# Mutational analysis of a minibinder against a DUF3168 domain-containing protein

The target was a DUF3168 domain-containing protein from the Telluria group.

Target sequence: MTLEVKLTAILKAISPSTFADFAPTSTQRPYITYQQVGGDVIPTLADIAPDKENAEMQISVWADSRRDAKAVITAVEAALIAAQDLSARPISAPVSDYDADMERYCSRQDFSIWADR

Starting minibinder sequence: MVEGLLRDLREFYRYLLENYGDDPRRVESDLSDFFFKLYMYFQRRVDKAGGKTEEIRRDYRRVLNLYRAHLREYRARLRAR

Modelled complex:
């Protein structure tokens, strides 16, 4: 299973409405989107370097209230930290935002995620 | 037009390098936040399109790829120091 498949399995367990990049028009809130914004082969002296995959993921929760967005992103962080089939580290605390045009709240958090290939 | 967004992202990256290049936390955080505002703009366009989103998604990919390239370049600069 790829890193993205493992990630989406975790995210969909929190909200079945989980999408790469963009959600379909009229998706009911709350929903989760993610996009890969980076990913490195970190130079290490690891004996089996090709066995690992890295991705930096920007994960966003969209909701009708700031409280709902925060609750879901907090659940996302907890699930990723607890996951057994990938290793995730938050790069930052959640950032809150509001899209006035679409009247939706967002909580966004970036993660560095490692998984076996 | 996407060319204007690409220019804005390049100019913001140059600004961060010139003024905060020795502060990796500041540069990476501000660049990520700026990219996220652009992402929100594209999400609004997708939501309002009411149909075909192929061009919007193509333009978004160009912005995403430029952001990724800037982040990679900045981190390479840090390693070279």
């Amino acid at each position: 299973m790829t890193l993205e498949v493992k990630l989406t399995a975790i995210l969909k367990a929190i909200s079945p409405s989980t999408f790469a990049d963009f959600a379909p028009t009229s998706t009911q809130r709350p929903y989760i989107t993610y996009q890969q914004v980076g990913g490195d082969v970190i130079p290490t002296l690891a004996d089996i370097a090709p066995d690992k995959e890295n991705a930096e993921m920007q994960i966003s929760v969209w909701a009708d209230s700031r409280r709902d967005a925060k609750a879901v992103i907090t659940a996302v962080e907890a699930a990723l930290i607890a996951a057994q089939d990938l290793s995730a580290r938050p790069i930052s605390a959640p950032v809150s935002d509001y899209d006035a045009d679409m009247e939706r709240y967002c909580s966004r958090q970036d993660f560095s995620i490692w998984a076996d290939r | 037009m996407v060319e204007g967004l690409l220019r804005d992202l390049r100019e913001f990256y140059r600004y961060l390098l010139e003024n905060y290049g020795d502060d990796p936390r500041r540069v990476e955080s501000d660049l990520s936040d700026f990219f996220f505002k652009l992402y929100m703009y594209f999400q609004r366009r997708v939501d309002k399109a009411g149909g075909k989103t192929e061009e919007i998604r193509r333009d978004y990919r160009r912005v995403l790829n430029l952001y990724r390239a800037h982040l990679r370049e900045y981190r390479a600069r840090l390693r070279a120091r």

All structures and binding effects were predicted computationally rather than measured.

1. Judged against the starting design, S32D/K48M greatly diminished predicted binding. In helix 2, binder S32 had hydrogen-bonded to target Q58, R108 and D110. Aspartate formed a salt bridge with R108 but placed its negative charge near D110, a plausible source of repulsion. Binder position 48 remained peripheral, and the starting design stayed the current lead.

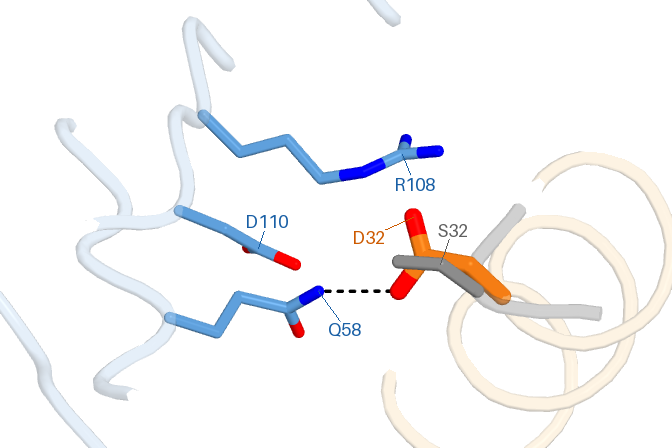
Binder mutation S32D, with the old side chain in gray, the new in orange and target Q58, R108 and D110 in blue. The close-ups each come from a single predicted structure, whose polar contacts are dashed; some don't hold up in repeat predictions, and the text doesn't count them.

2. The F36Y/R44G variant was predicted to be a much worse binder than the current lead. At binder position 36, in helix 2, tyrosine hydrogen-bonded to target S60 but lost the packing against target W62. Glycine removed the salt bridges from binder R44 to target D99 and D101, leaving that acidic loop without its partner. Either loss could have been responsible.

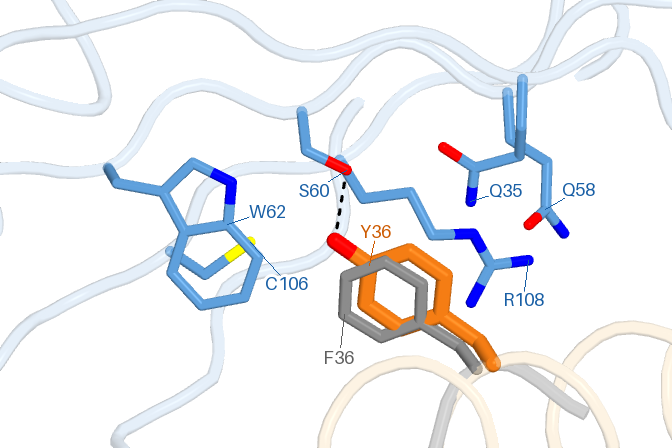
F36Y among target Q58, S60, W62, C106 and R108.

3. The modelled effect of D33M/V46K/L71M was to weaken binding severely. Binder D33 had paired with target R108 and binder V46 had rested against target F22, while L71, in binder helix 3, only grazed the surface. The variant could not be placed reliably, so the loss of a charge pair and of a nonpolar contact remained tentative explanations.

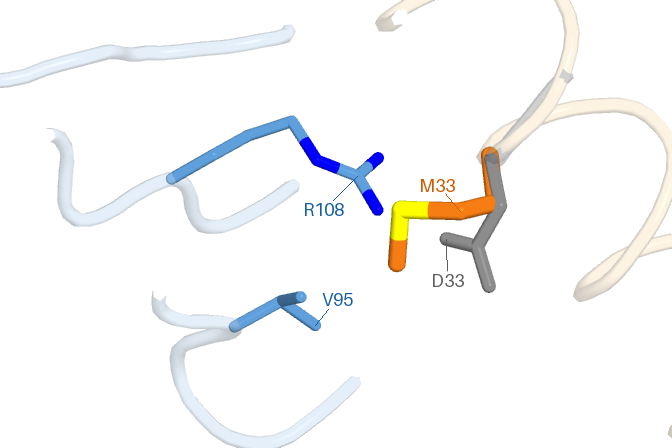
D33M, superimposed on the earlier design's pose, near target V95 and R108.

4. If F36Q/D47Q were adopted, the current lead was expected to be the better binder. Binder Q36 hydrogen-bonded to target Q58 and R108 but gave up the ring's packing against target S60, W62 and C106. Binder Q47 traded a salt bridge with target R104 for a hydrogen bond to the target A23 backbone. The new polar contacts apparently did not compensate.

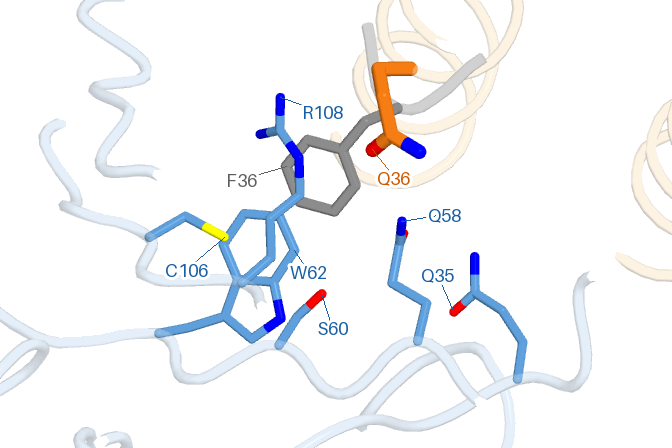
F36Q beside target Q58, S60, W62, C106 and R108.

5. Relative to the current lead, F36Q/R61Y conferred sharply diminished predicted binding. Y61, in binder helix 3, packed against and hydrogen-bonded to target D21, which arginine had scarcely reached. Binder Q36 again lacked the broad contact of phenylalanine with the target strands, suggesting that this surface suited a nonpolar ring, although F36Q was never tested alone.

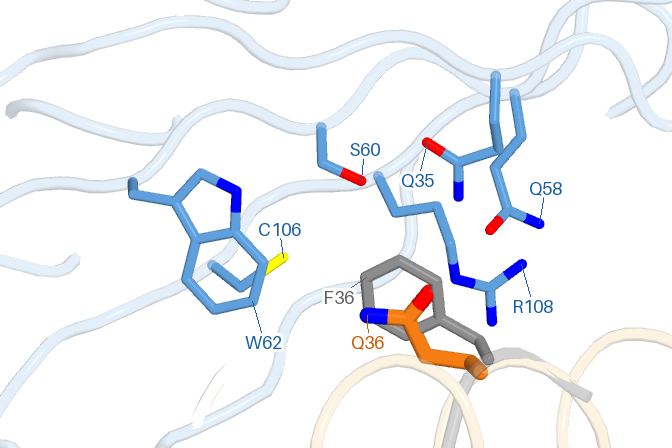
F36Q with target Q35, Q58, W62 and R108.

6. The F35Y/K48R/R81Q variant was computed to be a better binder than the current lead. In helix 2, binder F35 had lain against target V37 and Q58, whereas tyrosine hydrogen-bonded to target Q35. Binder M40 gained contact with target W62, although binder S32 lost its hydrogen bonds. With binder R48 peripheral and Q81 making no lasting contact, the tyrosine was the likeliest contributor, though it was not isolated. All three mutations were carried forward.

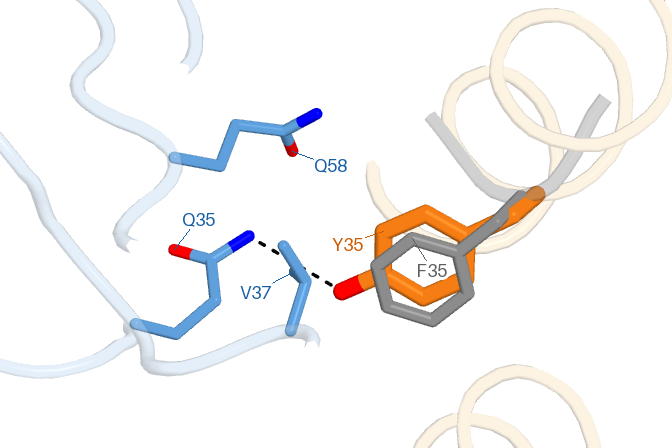
F35Y near target Q35, V37 and Q58.

7. What F42A/K52L did to predicted binding was weaken it. Alanine at binder position 42 still touched target F22, as did the new loop residue L52. Binder S32 recovered its hydrogen bonds, but binder Y35 lost its bond to target Q35 and binder M40 left target W62. The cost may therefore have come from a shift across the interface.

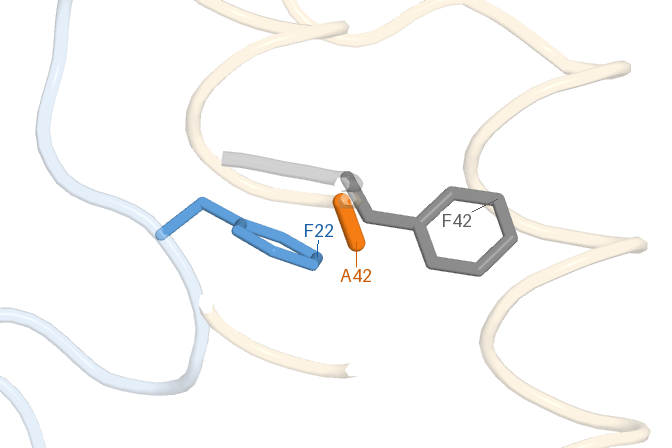
F42A beside target F22.

8. Had S32Y/Q43S/R68K gone ahead, the current lead would have been by far the better binder in the predictions. Binder Y32 gained hydrogen bonds to target Q58 and D110, and binder K68 preserved contact with target V37. Shortening binder Q43 to serine, however, removed its packing against target W62 and R104, which may have outweighed the gains.

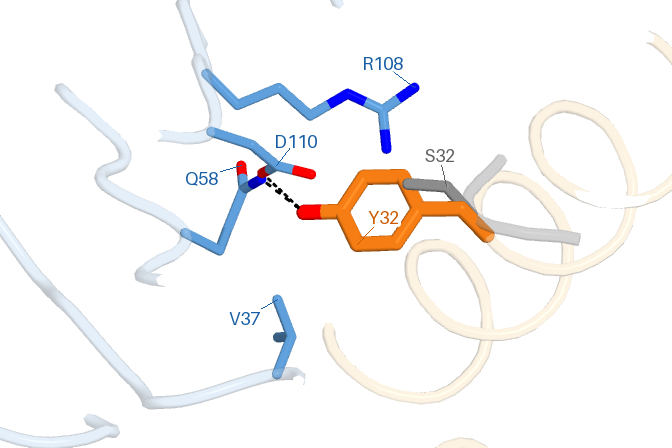
S32Y among target V37, Q58, R108 and D110.

9. Compared with the current lead, Y39T/M40Y greatly reduced modelled binding. Binder Y39, in helix 2, had nestled against target F22, Q35 and W62 while hydrogen-bonding to target T33 and the D21 backbone. Binder M40 had contacted target W62 and D97. No dependable complex emerged, but threonine was probably too short to replace tyrosine, and a rigid ring may have fitted poorly in place of methionine.

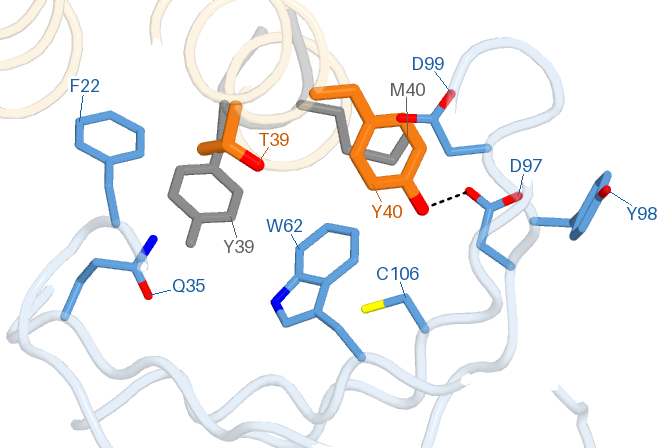
Y39T/M40Y with target F22, Q35, W62, D97 and D99.

10. The R44Y/Y67H variant was predicted to bind far worse than the current lead. Binder Y44 still touched target D101 but, being neutral, could not reproduce the salt bridges to target D99 and D101. In helix 3, binder H67 retained contact with target V37, so lost charge complementarity seemed the likelier cause.

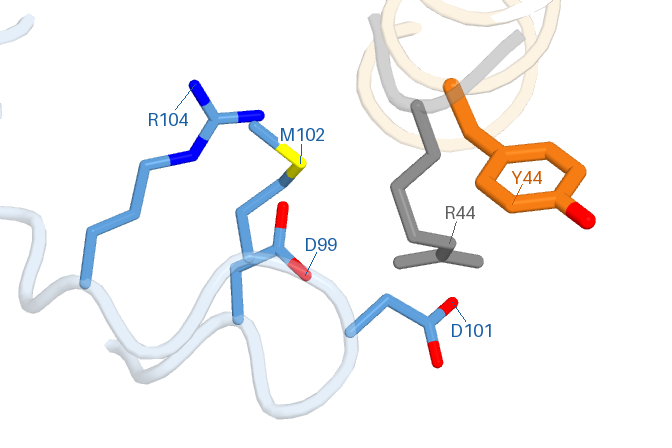
R44Y facing target D99, D101, M102 and R104.

11. The computed effect of M1G/L71K was to strengthen binding. Where binder L71 had only brushed target V37, lysine hydrogen-bonded to that residue's backbone and formed a salt bridge with target E56. Binder K37 also paired with target D97. Binder position 1 made no stable contact, so the gain probably arose from the long, cationic lysine reaching polar groups that leucine could not use. Both mutations were retained.

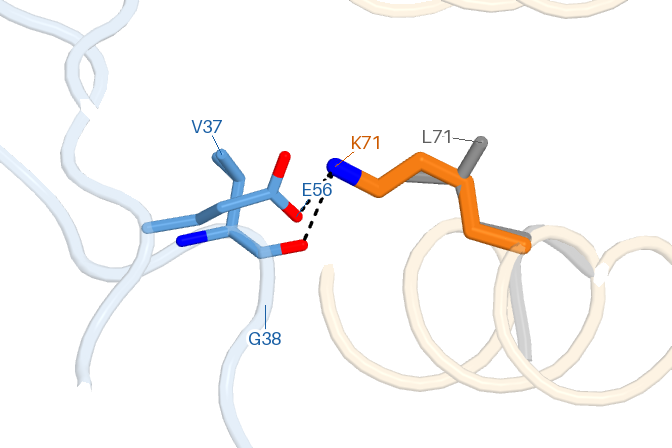
L71K beside target V37, G38 and E56.

12. If Y35E/R48F were introduced, the current lead was expected to remain much the better binder. Binder Y35 had hydrogen-bonded to target Q35, and binder R48 had lain at the margin near target D101 and M102. The variant's binding geometry was too uncertain for contacts to explain the result.

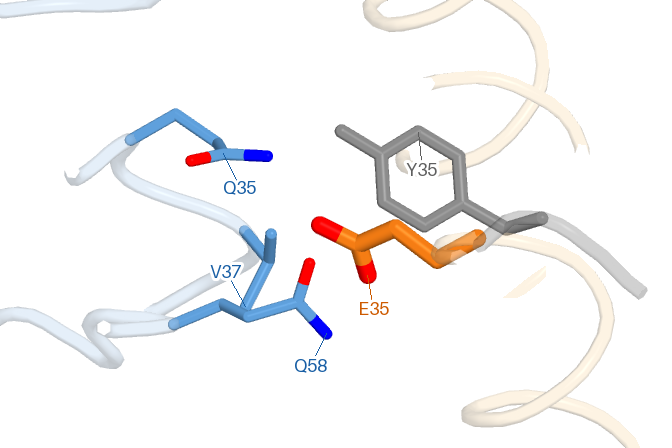
Y35E, overlaid on the earlier design's pose, with target Q35, V37 and Q58.

13. Judged against the current lead, Y39T/F42M conferred much poorer predicted binding. Binder M42 maintained packing against target F22. Binder T39, by contrast, hardly reached the target and lost the hydrogen bonds to target T33 and the D21 backbone, again suggesting that this site needed the reach and polarity of tyrosine.

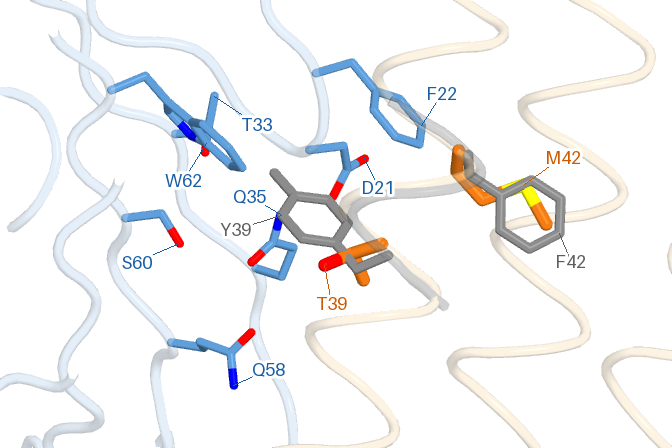
Y39T/F42M among target D21, F22, T33, Q35 and W62.

14. The Y39L/K71R variant was modelled as a far weaker binder than the current lead. Binder R71 kept the lysine's interactions and added a salt bridge to target D110. Binder L39 retained only the contact with target F22. Hydrophobic bulk thus appeared an inadequate substitute for an aromatic ring bearing a hydroxyl.

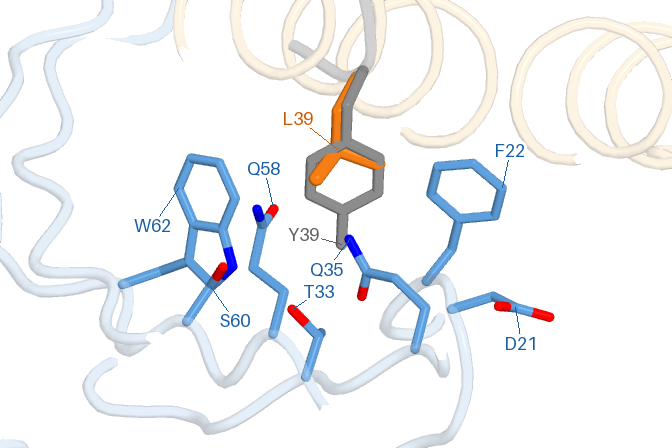
Y39L with target D21, F22, T33, Q35 and W62.

15. What F42G/R72V did to predicted binding was strengthen it. Binder G42 largely withdrew from target F22, and V72, in binder helix 3, lost the arginine's faint contact with target D40. Meanwhile, binder Q43 engaged target A23 and binder S32 bonded to target R108, although binder F36 left target W62. Removing bulk may have let helix 2 settle differently, but the earlier alanine variant had fared worse, and the contacts offered no clear explanation. Both mutations were carried forward.

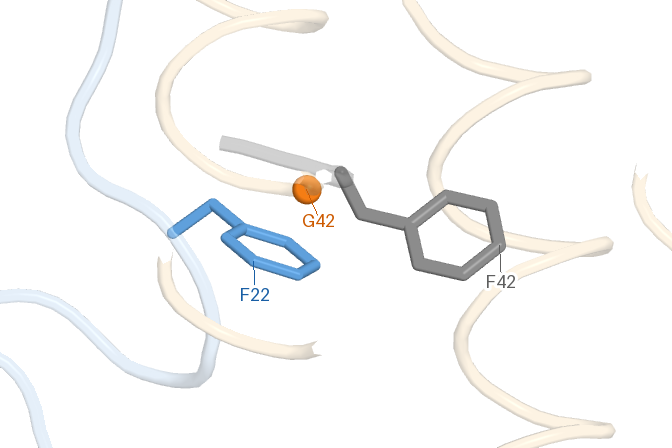
F42G next to target F22.

16. Had R44Y/V46I been adopted, the current lead would have bound far better, according to the predictions. Binder R44 had paired with target D99 and D101, while binder V46 had touched target F22 and bonded through its backbone to target T25. No trustworthy placement was obtained, but the result was consistent with the acidic loop needing a positive partner.

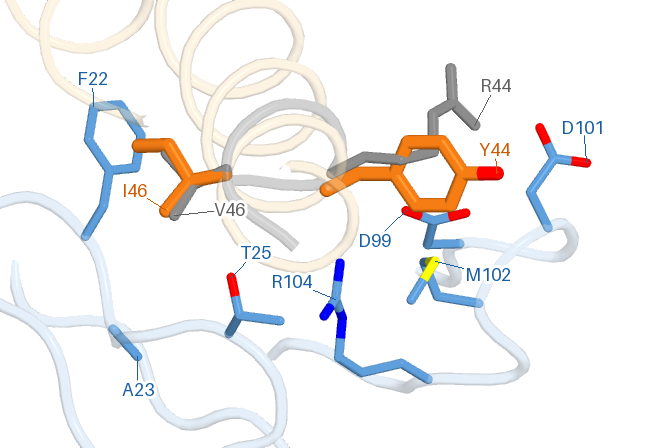
R44Y/V46I, laid over the earlier design's pose, with target F22, T25, D99 and D101.

17. Relative to the current lead, V46E/R68E/K71Y greatly diminished computed binding. Binder V46 and R68 had packed against target F22 and V37, respectively, and binder K71 had paired with target E56. The variant's position was unresolved. Plausibly, glutamates suited those nonpolar neighbors poorly, and tyrosine could not replace the lysine's charge.

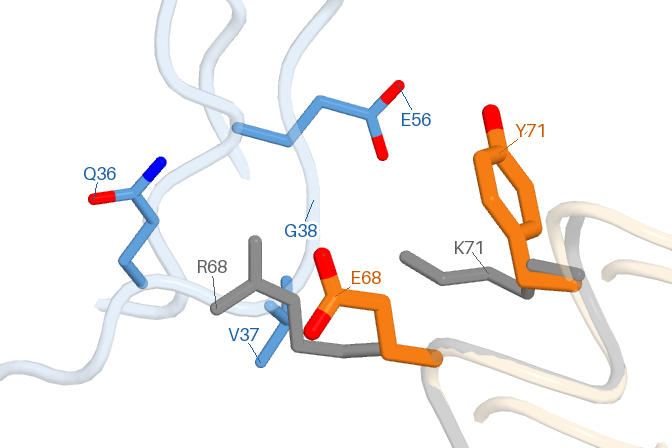
R68E/K71Y, superimposed on the earlier design's pose, near target Q36, V37, G38 and E56.

The best design overall was variant 15, which carried M1G/F35Y/F42G/K48R/L71K/R72V/R81Q and was predicted to bind far better than the starting design.

Final sequence: GVEGLLRDLREFYRYLLENYGDDPRRVESDLSDFYFKLYMYGQRRVDRAGGKTEEIRRDYRRVLNLYRAHKVEYRARLRAQ

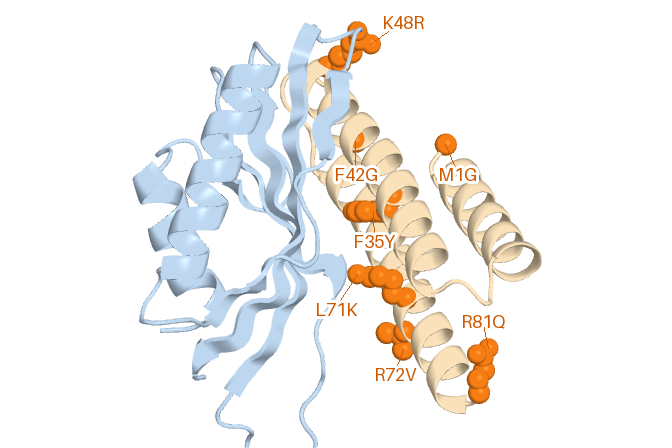
The final complex, with the target in pale blue, the binder in pale orange and side chains that differ from the start as orange spheres.

Because mutations were always combined, the preferences at individual positions remained inferences. The predictions favored an aromatic center on binder helix 2, with F36 against target C106 and R108, and Y39 packed among target F22, Q35 and W62 while bonding to target T33 and the D21 backbone. Nearby, they favored a hydrogen-bonding tyrosine at binder position 35 and a glutamine long enough to reach target W62 from position 43. Complementary charges surrounded this center: binder R44 met target D99 and D101, binder K71 met target E56, and binder D33 and D47 met target R108 and R104, respectively. Binder position 42 did not require a large side chain.

The predictions disfavored variants that made binder position 36 more polar, shortened positions 39 or 43, or removed the positive charge at 44. They also disfavored those that placed an acid beside target D110 or a charge at binder position 46, next to target F22. Additional hydrogen bonds elsewhere did not rescue designs that had given up the central packing or the pairing with the acidic loop.